A nanobody against an Acinetobacter CinA family protein

The starting design is a 121-residue nanobody that lays its CDR3 along an exposed strand of an Acinetobacter CinA family protein, with CDR1 and CDR2 facing a neighboring helix. All structures and binding outcomes here come from computation, and none has been measured.

Target sequence: MFNKCCELLAKEKIKIAFFESASAGYLAYRFSLSPYSGDILIGSLVSYDLRVKENTLHISEELIEKYTAESMQVTVEMINKGKELLHADGFVAPVSYTHLRAHETD

Starting nanobody: EVQLVESGGGTVQPGGSLRLSCEVSGTGFRILSMGWDRQAPGKQRELVATIYSDGSIKYADSVKGRFAISRDKDKNTVYLEMNNLKPEDTAVYYCDVTRYYDREKVIKHSWGQGTQVTVSS

This is the structural model for those sequences.
């Protein structure tokens, strides 16, 4: 599932980081199980609680009220603010926690 | 996946102008924003300008009034018009793209390989 993606990232020496909310680090954890994770995984920032989004990432309360905390708009802002904190070649942020768990098989 | 091709960099004198362009290609995603970051030697990468799919625009304070970002609505191409260039603008300029993959329900952000802009006195 992730093996081919992780192998290609490692071959190209691409470092990635994750920005997660309700998924609580689940995506970064699954990625870390790859034998290639040590070559490519920079880290993850989990802004689970609203206070982390507002006070740590400085995402405006207005944006969160307008679109909600798990919205695509707030997720983009998590990337915009978070990329100043984590330095990587690319970033991945899940939009729907429930979709990610339903898509992943045991 | 996604490919970003930057062009338009070069060397100019202070006060000069350059126009950067970046073509984004690939399938399976919807573009949420396109923009430009830059990195001067020994410094961290910094945001320069971003244009969002709704047409809204953000600029770094250091380039406001001198730089203009735009996009071609028919293509996934973003432009940066740089005017009144200063030695402080010397950097590698990176095209960036933020895109949504509906199948995976993920947003991804990455940069291109960069194009050099040199403003020499």
């Amino acid at each position: 599932m992730f093996n081919k993606c992780c192998e290609l990232l490692a071959k190209e020496k691409i470092k990635i980081a994750f920005f997660e909310s309700a998924s609580a680090g689940y995506l970064a954890y699954r990625f870390s199980l790859s034998p290639y994770s040590g070559d490519i995984l920079i880290g993850s920032l989990v802004s689970y609680d609203l206070r982390v989004k507002e006070n740590t990432l400085h995402i405006s309360e207005e944006l969160i009220e307008k679109y909600t905390a798990e919205s695509m708009q707030v997720t983009v802002e998590m990337i915009n603010k978070g990329k100043e904190l984590l330095h990587a070649d690319g970033f991945v942020a899940p939009v729907s926690y429930t979709h990610l768990r339903a898509h992943e098989t045991d | 996946e996604v490919q970003l091709v930057e062009s338009g960099g070069g060397t100019v004198q202070p006060g000069g102008s350059l126009r950067l362009s970046c073509e984004v290609s690939g399938t399976g995603f919807r573009i949420l924003s396109m923009g430009w970051d830059r990195q001067a030697p020994g410094k961290q990468r910094e945001l320069v300008a971003t244009i969002y799919s709704d047409g809204s625009i953000k600029y770094a304070d250091s380039v406001k009034g001198r730089f203009a970002i735009s996009r071609d609505k028919d293509k996934n191409t973003v432009y940066l018009e740089m005017n009144n260039l200063k030695p402080e603008d010397t950097a590698v300029y990176y095209c960036d793209v933020t895109r949504y993959y509906d199948r995976e329900k993920v947003i991804k952000h990455s940069w291109g390989q960069g194009t050099q802009v040199t403003v020499s006195s």

Numbering runs sequentially along each chain, without an antibody numbering scheme. The binder's K105, I107 and H109 make backbone hydrogen bonds to target V95, A93 and F91, in the manner of an antiparallel sheet. The side chains of I107 and H109 reach across to the helix, meeting target I79 among others, while binder L32, T98 and Y100 cover the patch around target M72 and V76. On the polar side, binder D37 and K58 form salt bridges with target K83 and E77, and binder Y52 hydrogen-bonds to target N80. Each mutant is compared with the parent sequence, meaning the best design up to that point.

The first mutant combines L32W, K108W and H109D, and in a word, the prediction is neutral. W32 keeps target M72 and V76 and adds Q73, while W108 reaches target L9, I16 and V92. D109 retains the backbone pairing and forms a salt bridge with target K83. However, the binder's Y52 and K58 lose their polar bonds to the helix, which may offset these gains. The parent sequence stays.

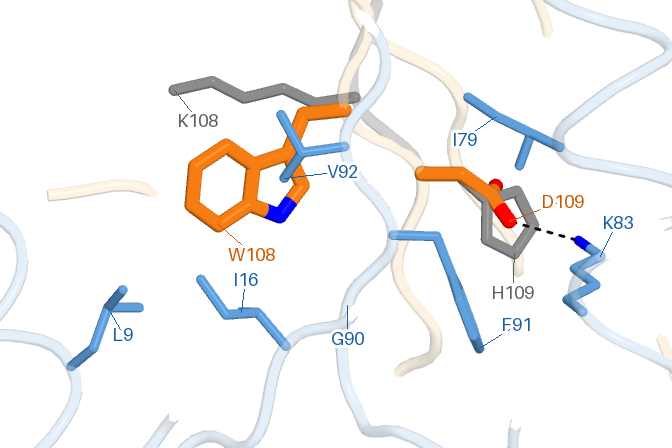
H109D and K108W near target L9, I16, K83 and F91, with old side chains gray, new ones orange and target residues blue. Throughout, dashed lines are the polar contacts of just the one model drawn; a bond that most other predictions lack is treated as absent in the text.

Y52I with K58Q is predicted to be unfavorable for binding. Isoleucine has no hydroxyl to offer target N80 and makes no steady contact, and the uncharged glutamine only grazes E77. Both CDR2 links to the helix go with nothing in return, which is the likely cost.

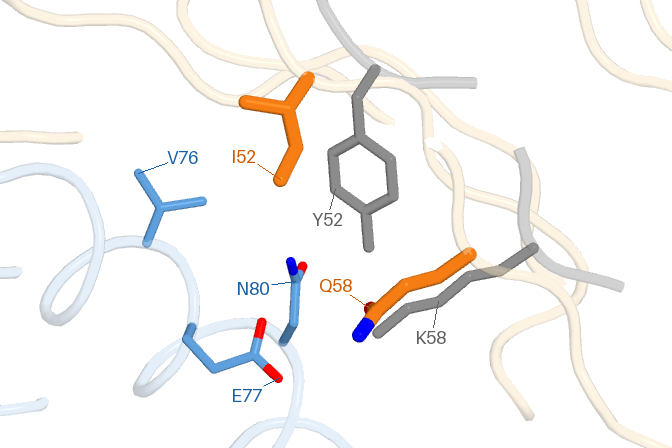
Y52I and K58Q beside target V76, E77 and N80.

Engineered into the parent sequence, R30H, L32K and V106I greatly loosen predicted binding, leaving no reliable model of the complex. In the parent, R30 only brushes target M72, and V106 rests on V92. I suspect L32K most, since it puts a charge against the hydrophobic M72 and V76, but the three substitutions cannot be separated.

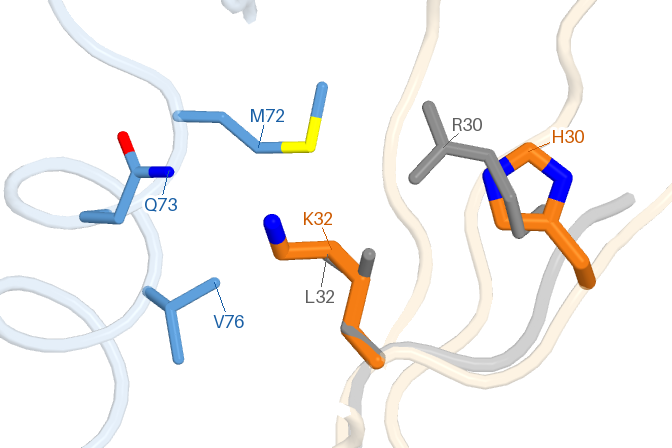
L32K and R30H near target M72, Q73 and V76, with the mutant superimposed on the parent's pose.

In terms of predicted binding, K105Y with S110P makes the binder inferior to the parent. Y105 finds target L27, V92 and P94, and P110 lies against D89, but the pose shifts. Binder E104 takes over the backbone bond to target V95, and V106 replaces I107 against T75 and I79. The strand seems to have slipped in register, and the new packing apparently does not make up for it.

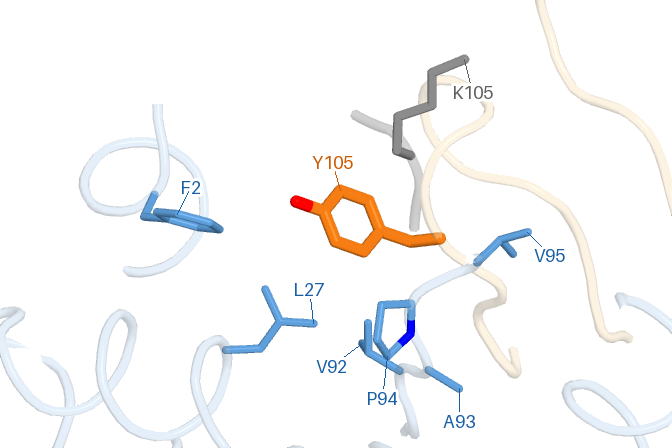
K105Y among target L27, V92, P94 and V95, with the parent superimposed on the mutant's pose.

Once Y100W, I107L and H109M are introduced, the binder is expected to hold the target more loosely. W100 adds a contact with target L100, and L107 trades M72 for V76. M109 preserves the packing and backbone pairing of H109 but loses the hydrogen bond to target K83. The pose also moves, so I would guess at a poorer overall fit, though the contacts single out no cause.

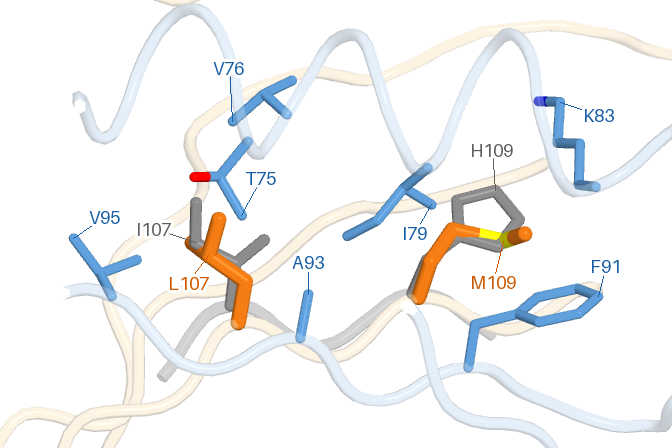
I107L and H109M against target T75, V76, I79, K83 and F91.

If I had to sum up the prediction for R30S, K58V and K105S in a word, it would be neutral. S30 and V58 make no steady contact, so the salt bridge to target E77 is gone. S105 keeps the backbone bond to V95, which needs no particular side chain, and touches target S96. The salt bridge thus looks dispensable, at least in this company. The parent is retained.

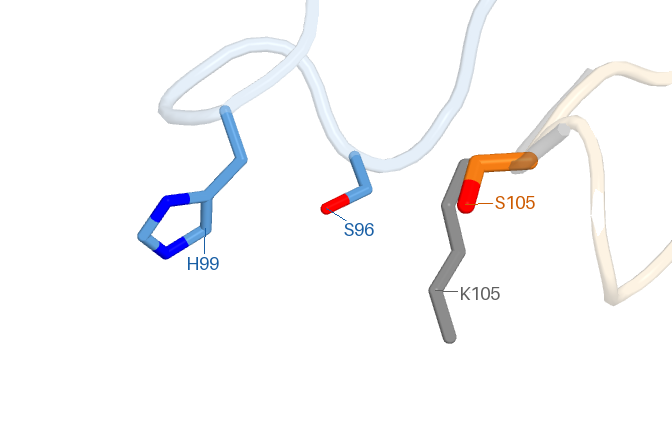
K105S beside target S96 and H99.

The combination of T98S, Y100F and K108Q is computed to be favorable for binding. The smaller S98 eases away from target V76, while F100 keeps M72 and V95 and picks up target L100. Q108, like the lysine before it, hardly meets F91 and V92, and the binder's framework L47 now reaches target N80. Dropping the tyrosine hydroxyl may suit this nonpolar patch, but the credit belongs to the set. All three are carried forward as the new parent sequence.

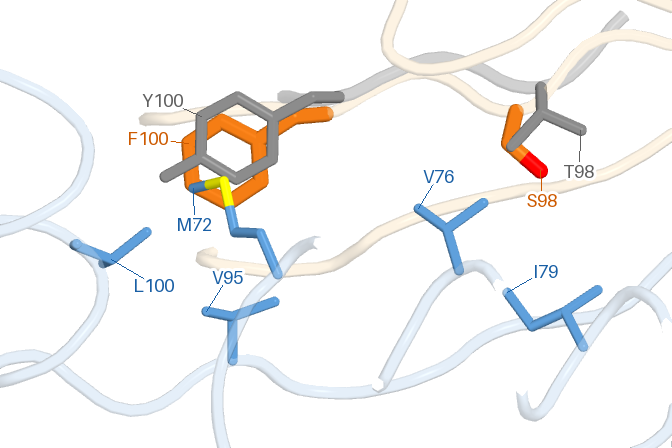
Y100F and T98S near target M72, V76, I79, V95 and L100.

Built into this parent, S98E, D102L and I107L sharply weaken predicted binding, and no dependable pose emerges. D102 had no steady contact to lose. E98 would bring a charge close to target V76 and I79, and L107 changes the shape of a side chain fitted among T75, V76, I79 and V95. Either could be responsible, and both mutants carrying I107L have fallen behind.

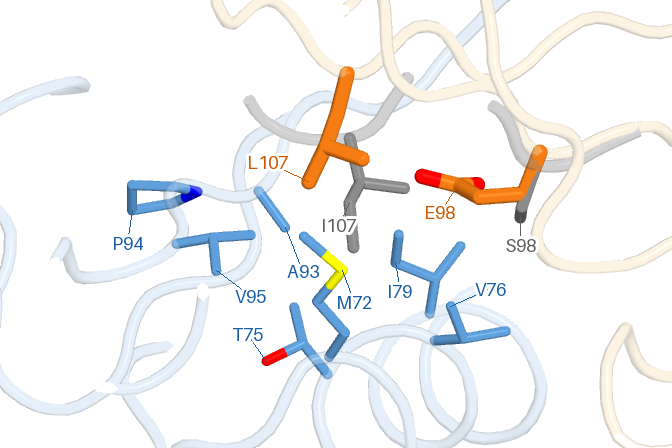
I107L and S98E near target T75, V76, I79 and V95, with the mutant superimposed on the parent's pose.

L32N with S33T presumably leaves the binder far inferior to the parent, as the model cannot place it with confidence. S33 only skirted target V76 and N80, whereas L32 covered M72 and V76. Tryptophan was tolerated at 32 and lysine and asparagine both appear in much poorer mutants, which suggests that the position needs a hydrophobic side chain.

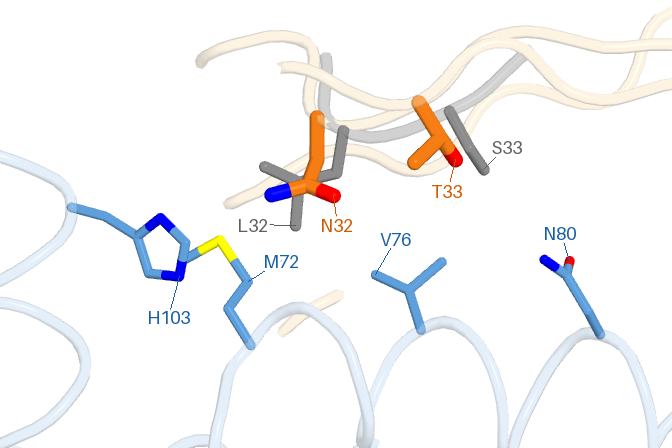
L32N and S33T near target M72, V76 and N80.

With D54E and H109D in place, the binder is predicted to bind far more loosely, with no trustworthy pose. D54 made only glancing contact with target Y67, while H109 sat against I79, K83 and F91. Aspartate offers less surface for that packing, yet it was tolerated in the first mutant. Its effect may depend on the surrounding sequence, or E54 may be at fault.

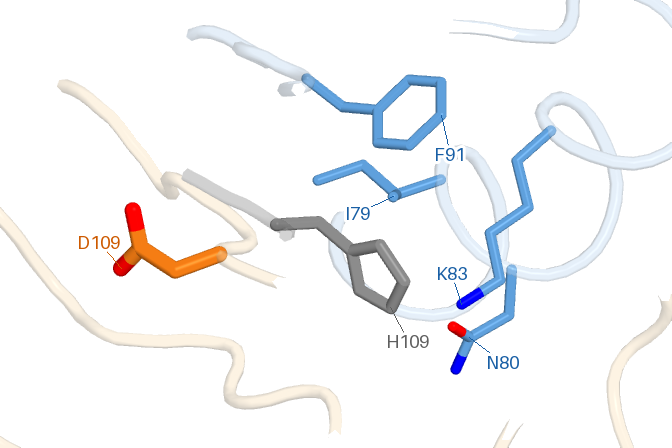
H109D among target I79, N80, K83 and F91.

For D96T with S110I, the predicted verdict is much worse, again without a settled complex. In this parent, binder D96 forms a salt bridge with target K83, which threonine cannot make. I110 puts a branched hydrocarbon where serine just reached the acidic target D89. Both are plausible costs, and this mutant cannot distinguish them.

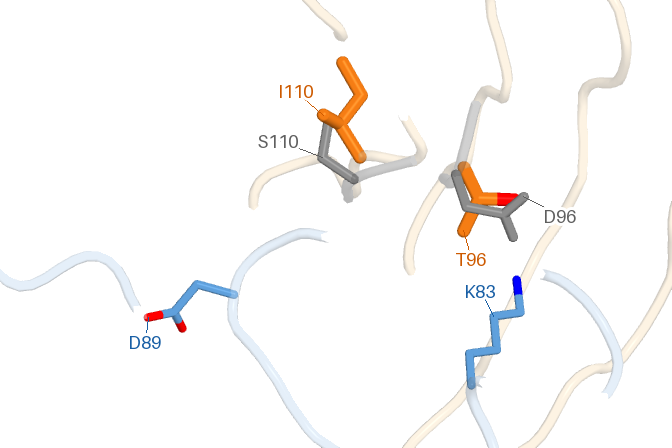
D96T and S110I beside target K83 and D89.

K105I, I107M and Q108P together are strongly unfavorable for modelled binding and yield no credible pose. All three lie in the segment that pairs with the target's strand. Proline restricts the backbone and suits a regular strand poorly, so it may disturb the flanking bonds to target A93 and F91. Methionine also replaces the compact I107 with a more flexible chain.

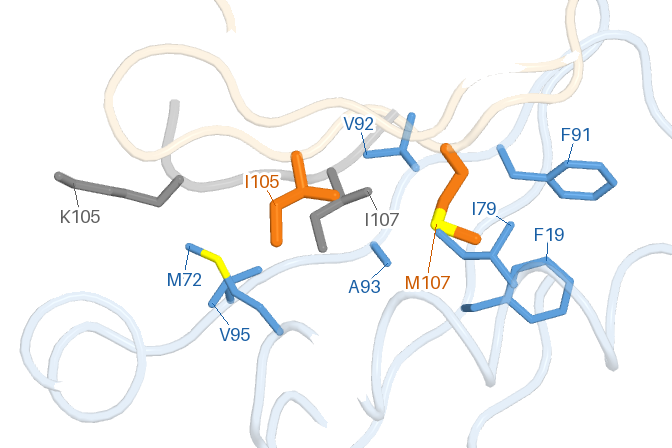
I107M and K105I near target I79, F91, A93 and V95, with the mutant superimposed on the parent's pose.

Introduced into the parent, D54Y, S98G and S110L loosen predicted binding so much that the pose is undetermined. The original residues only brushed the target, at Y67, at V76 and I79, and at D89 respectively, so lost contacts explain little. Glycine might make the base of CDR3 too flexible, and leucine again sets a hydrophobic group near target D89.

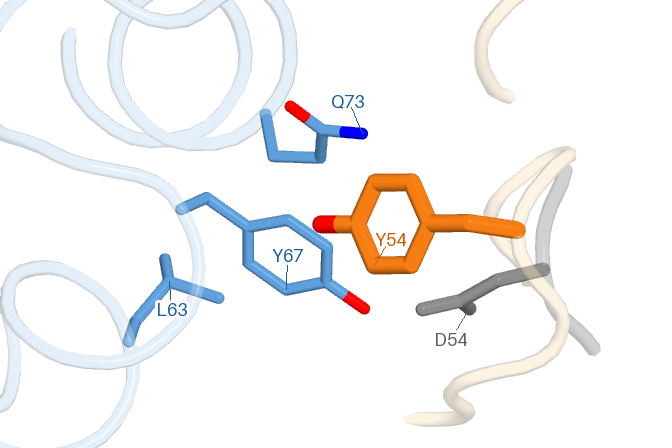
D54Y near target L63, Y67 and Q73.

As modelled, T50D with S110D makes the binder far inferior to the parent, although it does dock. D50 stays at the fringe of target N80, and D110 at the fringe of D89 and G90. Meanwhile binder L47 loses target N80, and H109 no longer packs against K83. Repulsion between D110 and target D89 is a reasonable suspicion, though the new charge at 50 could also contribute.

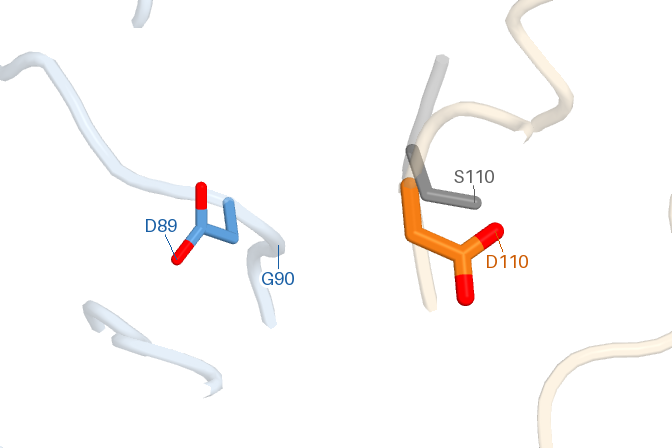
S110D beside target D89 and G90.

Once R99V and H109Y are made, the binder is expected to bind much more loosely, and no convincing pose is found. R99 had no steady target contact, though it may support the CDR3 conformation. Tyrosine is longer than histidine, and its hydroxyl might be hard to accommodate among target I79, K83 and F91. The contacts cannot decide between these ideas.

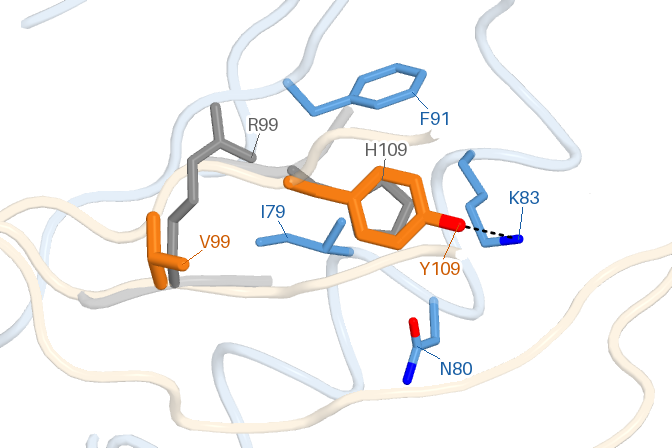
H109Y and R99V, with target I79, N80, K83 and F91.

Summed up in a word, the prediction for D54W with H109F is better. Where D54 scarcely reached target Y67, W54 lies against Q73 and V76. F109 keeps the packing on I79, K83 and F91 and the backbone bond to F91, while giving up the hydrogen bond to K83. Binder D96 and W111 also lose their contacts with K83, and L47 leaves target N80. The added nonpolar surface seems to outweigh these losses, though neither substitution is tested alone. Both are carried forward.

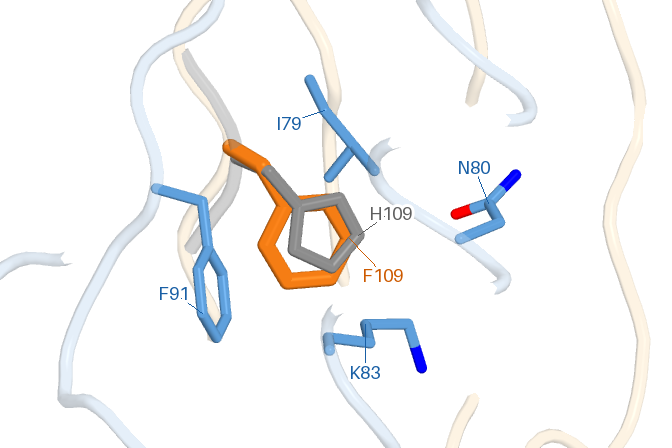
H109F among target I79, N80, K83 and F91.

This mutant is the best design overall, differing from the start by D54W, T98S, Y100F, K108Q and H109F. Its predicted binding is far better than that of the starting design, and the modelled interface is moderately confident.

Final nanobody: EVQLVESGGGTVQPGGSLRLSCEVSGTGFRILSMGWDRQAPGKQRELVATIYSWGSIKYADSVKGRFAISRDKDKNTVYLEMNNLKPEDTAVYYCDVSRFYDREKVIQFSWGQGTQVTVSS

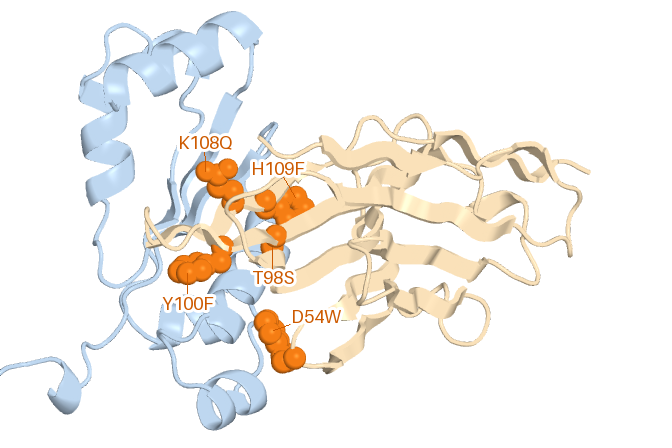
The final complex, with the target pale blue, the binder pale orange and the side chains that differ from the start as orange spheres.

For this target, the predictions favor a CDR3 strand held in register, with binder positions 105, 107 and 109 bonded to the backbone of target V95, A93 and F91. They favor hydrophobic cover for the adjacent helix: isoleucine at 107 and phenylalanine at 109 around target I79, leucine at 32 and phenylalanine at 100 on M72, and tryptophan at 54 on Q73 and V76. Around that core, the best model has binder Y52 hydrogen-bonded to target E77 and N80, D37 paired with K83, and W111 against D89 and F91. The salt bridge from binder K58 appears more negotiable.

The predictions lean against polar or charged residues at binder 32, a charge at 98, proline in or beside the pairing strand, replacing I107, and stripping both Y52 and K58. Serine looks safest at 110, since every mutant that replaced it fared worse. Because all these substitutions came in groups, the preferences for individual positions remain inferences.